# An antibody Fv against a Granulicatella post-transcriptional regulator

The target was a post-transcriptional regulator, or possibly one domain of it, from an unclassified Granulicatella. Its site comprised a tyrosine-bearing loop and nearby helices carrying several acidic residues.

Target sequence: MLQILMTMSKLDKWIALKVDDFHQKGYSYVCEQDICEYLYHFLWRRQKPEYYVEQVNSIIRITPNHFFDYKTLQIQVTPIQSLDDLDFSELI

Starting Fv: VH: EVQLLESGGRLVQPGGSLTLSCAASGFTVSSYDLSWLRQAPGKGLEWVSGIDGRRNYTYYAASVKGRFTISRDNSKNTLYLQMNSLTADDTAVYYCAKFSRSSSSSEYNAYWGQGTLVTVSS VL: DIQMTQSPSTLSASVGDRVNITCRASQSIYNMLAWYQQKPGKAPKFLMYKASILATGVPSRFSGSGSGTEFTLTISSLQPDDFATYYCQHKFKVPTTFGQGTKVEIK

Structure prediction before any mutation:
């Protein structure tokens, strides 16, 4: 968790803008840590994109539908290894 | 210690206006999500309005949108609810509430004030 | 808007009883549900969030379950201090509406 926070410092402004987008749509209880968790435990669970522009594009493309679909799967699937066993490519 | 103290509730005539205040202590109002809620006598709880702490977005229930305005004054550490065009349906105890998350987890906390009574009657 | 429906409206029980209160949402709210306890003449007290996680200081006899559209608050062994009205509230999307309440009366 600390390593995730340290790695995300270059992306903080983009993550904050995504949270703004969620809040404008009425999802006022989603915060930056929720977006970080989605990135590292779902989108980048196997490998973080090497280049900054690809990392930013991942953040830009997050939608509430895909985010909340992941939250549903996370509730039902624990441990994290079980999430890796599920194919989420069709949901992105 | 987090404390919220509502004030300004009184008797008003239909069509009248009223501003409620919520004085906060133990935290900075600009950093947290804050809400107004109400409870009509003998009835259940109703969410009325909310303000995003860091982004200043405001939200309203359909029953009050266009009539009520939520705002805050960071220098006084105070949340406000401006209520216009009041009707008997607005009679209630009004509560101010703070919602927050722990920075180290997804934990949420919620704190409520004691409430202030608004009565709308001829 | 998302409608929240609680049942029963009123429940009578004795000290030591297991009590279940249900809350149903008109659409999926995932696990984004909070529970509150309110005693007459007092502000609501926060009990639980994310359907099942106890707020700080809430006794372990309180538990919650559910996801999607159906949720349950359970008091495993009712105590005199638990006489109150209980409300659910979804936290999914504004407006964050409440159920109508369940009054728990001690026999």

Numbering is sequential along each chain. Every structure and binding outcome described here was computed rather than measured.

Initially, heavy-chain CDR-H2 met target Asp20, His23 and Glu32, while CDR-H3 reached target Tyr29 and Asp34. Light-chain CDR-L3 lay along target Gly26 and Tyr27. Each step was made from, and compared with, the best design so far.

## The heavy-chain margin and the light-chain nonpolar contact

In step 1, predicted binding after heavy-chain Ser35Ile was about unchanged. Neither side chain made steady target contact, although heavy-chain Arg55 lost some contacts in the variant. Serine stayed.

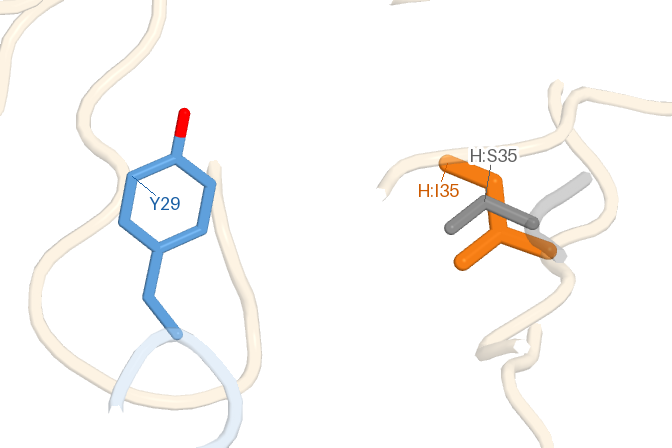
Heavy-chain Ser35Ile near target Tyr29, with the old side chain gray, the new one orange and target residues blue. These views use one predicted model apiece and draw its polar contacts as dashes; the description keeps to bonds found in a majority of the models.

In step 2, the heavy-chain Arg54Lys variant's modelled grip was no tighter or looser, and the edit was dropped. Lysine kept the positive charge but only grazed target Glu32, suggesting that arginine's salt bridge there had contributed little.

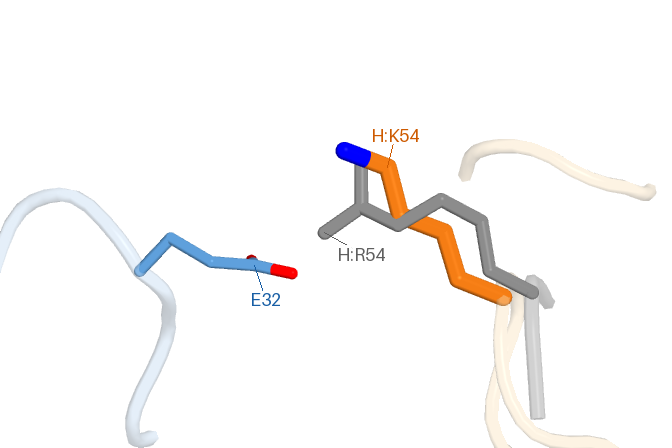
Heavy-chain Arg54Lys beside target Glu32.

In step 3, the predicted effect of light-chain Phe92Leu on affinity was beneficial, and the edit was kept. Leucine, like phenylalanine, rested against target Tyr27 and Phe68, while light-chain Tyr30 gained a hydrogen bond to target Asn65. The smaller nonpolar side chain may have let neighboring residues settle more favorably.

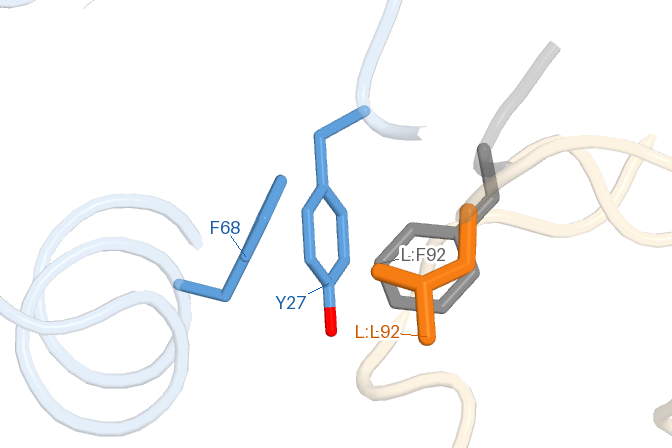
Light-chain Phe92Leu with target Tyr27 and Phe68.

## Around target His23 and Tyr29

In step 4, predicted binding after heavy-chain Tyr59Leu + Ser104Lys and light-chain Asn31Tyr + Leu92Val was greatly reduced. The discarded variant had no reliable pose, leaving the cause uncertain. It lacked the hydroxyls of heavy-chain Tyr59 and Ser104, residues that had hydrogen-bonded to the target's His23 backbone and Glu37, respectively.

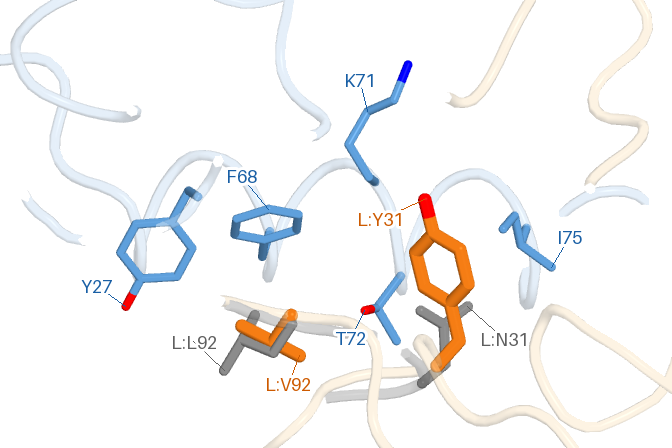
Light-chain Asn31Tyr + Leu92Val with target Tyr27, Phe68, Thr72 and Ile75.

In step 5, the heavy-chain Arg54His + Phe99Leu variant's computed grip was much as before. Histidine gave up a marginal contact with target Glu32, and leucine preserved the packing against target Tyr29, which apparently did not require an aromatic ring. Neither edit was retained.

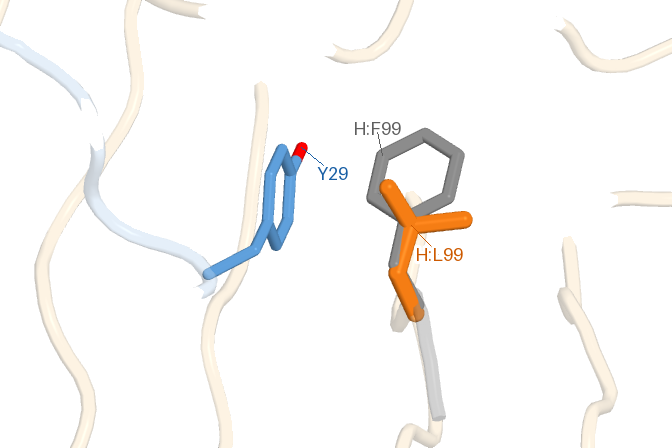
Heavy-chain Phe99Leu beside target Tyr29.

In step 6, the expected effect on affinity of heavy-chain Arg55His + Tyr57Arg + Ser104Tyr and light-chain Leu92Ile was detrimental, and the set was dropped. Heavy-chain Arg55 had formed salt bridges with target Asp20 and Glu32, which a shorter, mostly neutral histidine would struggle to replace. With several edits and an uncertain pose, that explanation remained conjecture.

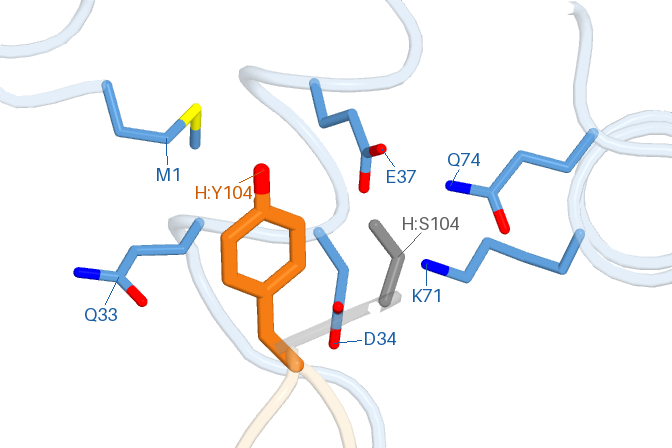
Heavy-chain Ser104Tyr with target residues including Gln33, Asp34 and Glu37.

In step 7, modelled binding after heavy-chain Tyr108Lys was essentially unchanged. Neither the ring nor the charged replacement engaged the target consistently, and tyrosine remained.

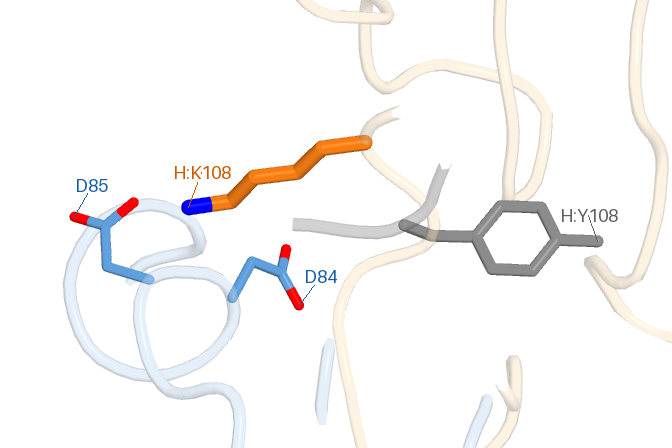
Heavy-chain Tyr108Lys with target Asp84 and Asp85, the old binder superimposed on the new pose.

In step 8, the variant with heavy-chain Phe99Leu + Arg101Glu + Tyr108Trp and light-chain Lys91Leu had a looser predicted grip and was set aside. Heavy-chain Arg101 had paired with target Asp34, so glutamate may have turned attraction into repulsion. Light-chain leucine also could not supply lysine's hydrogen bond to target Tyr29. No dependable pose was available to check either idea.

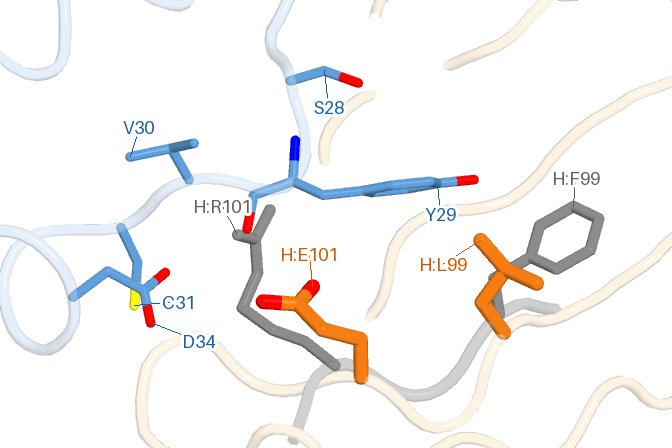
Heavy-chain Arg101Glu + Phe99Leu overlaid on the earlier pose, with target Tyr29, Val30 and Asp34.

In step 9, heavy-chain Tyr57Phe had no appreciable predicted effect on affinity and was not kept. Phenylalanine still lay against target His23 and also met Gln24, suggesting that the ring sufficed in this design.

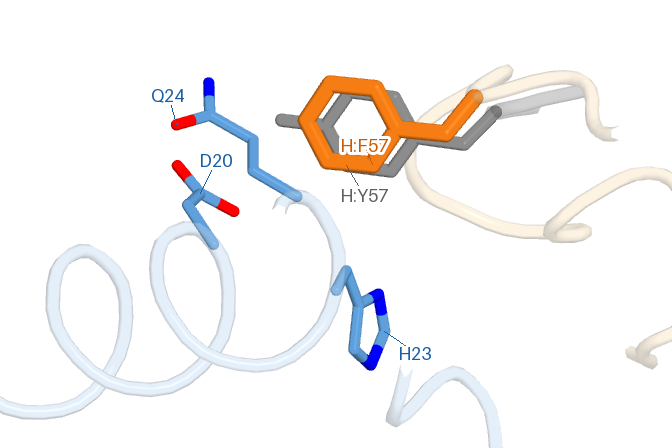
Heavy-chain Tyr57Phe with target Asp20, His23 and Gln24.

## CDR-H3 and CDR-L3 along the target loop

In step 10, computed binding after heavy-chain Phe99Ile + Ser104Asn and light-chain Asn31Phe + Leu92Phe was reduced, and none was retained. The variant could not be placed with confidence. Reversing step 3 plausibly contributed, but the heavy-chain edits might also have disturbed contacts with target Tyr29 and Glu37.

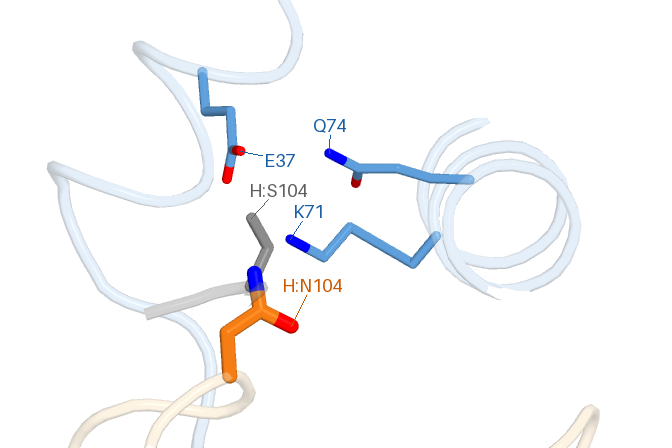
Heavy-chain Ser104Asn overlaid on the earlier pose, with target Glu37, Lys71 and Gln74.

In step 11, the heavy-chain Tyr108Trp + light-chain Val94Gln variant's predicted grip was far tighter, and both edits were carried forward. Glutamine preserved valine's packing and backbone hydrogen bond with target Gly26, and added a hydrogen bond to target Ser28 that a nonpolar side chain could not make. Heavy-chain Ser102 and Ser104 gained hydrogen bonds to target Asp34, and heavy-chain Ser103 bonded backbone to backbone with target Tyr29. Tryptophan had no stable target contact but might have reshaped CDR-H3, so neither edit could be credited alone.

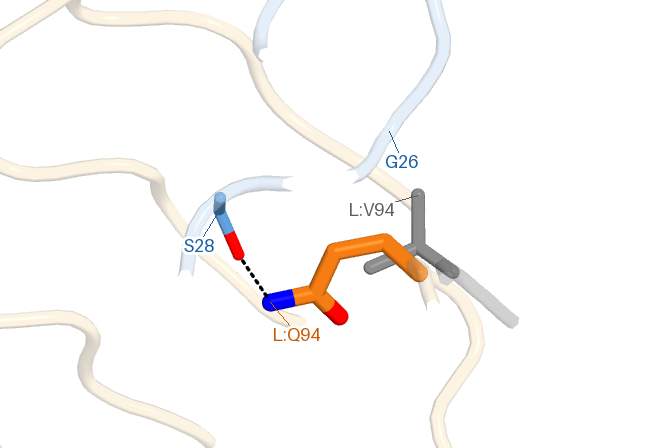
Light-chain Val94Gln with target Gly26 and Ser28.

In step 12, the modelled effect of light-chain Lys93Leu on affinity was detrimental, so lysine stayed. Both residues packed against target Gly26 and Tyr27, but the pose moved. Heavy-chain Arg55 lost contacts with target Ala16, Val19 and His23, while heavy-chain Arg54 took up the latter two and a salt bridge to target Asp20. The edited residue's own contacts did not explain the decline.

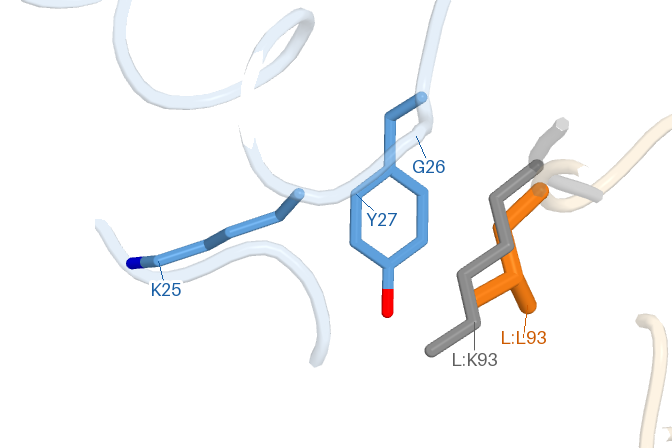
Light-chain Lys93Leu with target Lys25, Gly26 and Tyr27.

In step 13, predicted binding after heavy-chain Arg101Tyr and light-chain Ile53Thr + Lys91Leu + Thr96Trp was improved, and all were kept. Heavy-chain Arg101 had by then only brushed target Ser28 and Tyr29, whereas tyrosine packed against Tyr29. In the light chain, Leu91 gave up lysine's hydrogen bond and most of its packing with that ring, Trp96 skimmed the target loop, and position 53 still had no steady contact.

The pose shifted, bringing heavy-chain Trp108 and light-chain Met32 against target Tyr29, while light-chain Tyr30 hydrogen-bonded to target Asp69. Enclosing target Tyr29 in aromatic and nonpolar groups may have outweighed the losses, which included the hydrogen bonds that heavy-chain Ser102 and Ser103 had gained in step 11. No single edit's contribution was isolated.

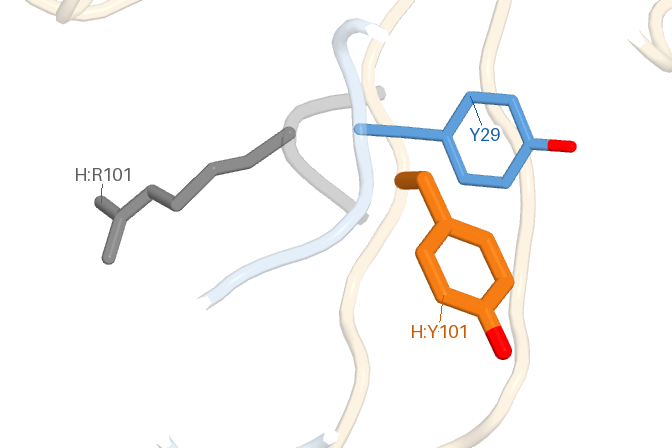
Heavy-chain Arg101Tyr beside target Tyr29, the old binder superimposed on the new pose.

## The CDR-H1 and CDR-H2 side

In step 14, the heavy-chain Leu34Met variant's expected grip was about the same, and leucine was retained. Neither residue held a target contact, although heavy-chain Arg55 regained packing against target Val19.

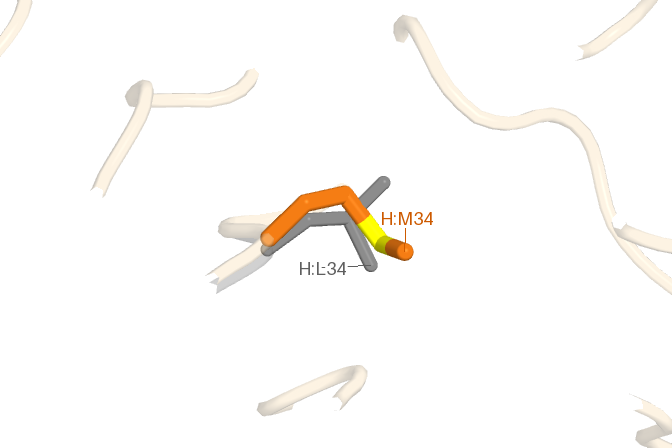
Heavy-chain Leu34Met, with no target residue near enough to draw.

In step 15, the predicted effect on affinity of heavy-chain Asp33Gly + Tyr57Phe + Tyr59Met and light-chain Leu92Asn was strongly detrimental, and the set was discarded. Each position lost a hydrogen bond to the target: respectively to Ser28, Asp20, the His23 backbone and Tyr29. The pose also moved, and heavy-chain Arg55 lost its salt bridge to target Glu32. The combined loss of polar contacts probably mattered, since much of the packing at the edited positions survived.

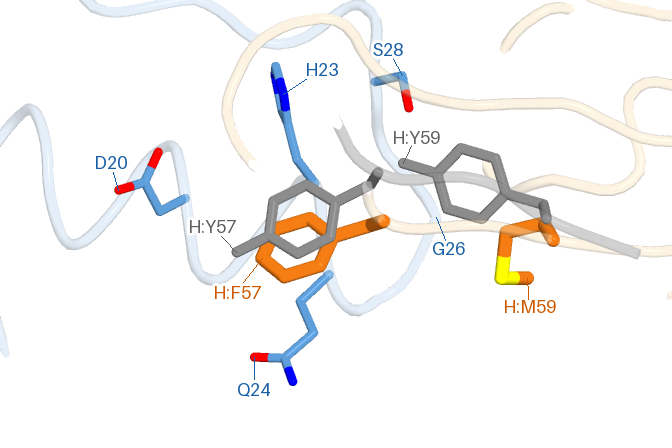
Heavy-chain Tyr57Phe + Tyr59Met with target Asp20, His23, Gln24, Gly26 and Ser28.

## The whole interface

The best design overall came from step 13, with a confidently modelled interface and far better predicted binding than the start. It carried heavy-chain Arg101Tyr + Tyr108Trp and light-chain Ile53Thr + Lys91Leu + Phe92Leu + Val94Gln + Thr96Trp.

Final Fv: VH: EVQLLESGGRLVQPGGSLTLSCAASGFTVSSYDLSWLRQAPGKGLEWVSGIDGRRNYTYYAASVKGRFTISRDNSKNTLYLQMNSLTADDTAVYYCAKFSYSSSSSEWNAYWGQGTLVTVSS VL: DIQMTQSPSTLSASVGDRVNITCRASQSIYNMLAWYQQKPGKAPKFLMYKASTLATGVPSRFSGSGSGTEFTLTISSLQPDDFATYYCQHLLKQPWTFGQGTKVEIK

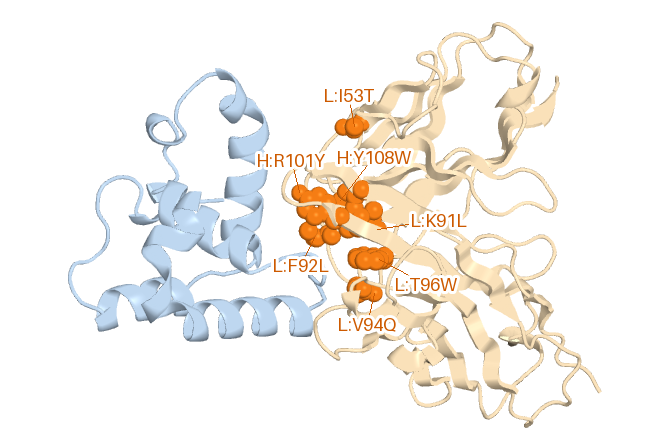
The final complex, with the target pale blue, the binder pale orange and side chains differing from the start as orange spheres.

The predictions favored a binder that surrounded target Tyr29 with aromatic and nonpolar side chains, here heavy-chain Tyr101 and Trp108 and light-chain Met32. In the light chain, they preferred leucine to phenylalanine at 92, against target Tyr27 and Phe68, and lysine to leucine at 93. The favored designs also had a hydrogen-bonding glutamine at light-chain 94, reaching target Ser28.

In the heavy chain, they kept positive Arg55 against target Asp20 and Glu32, with Asp33, Asp52, Tyr57 and Tyr59 supplying hydrogen bonds. The predictions argued against stripping several of these polar groups together or placing a negative charge near target Asp34, although both cautions came from combined edits.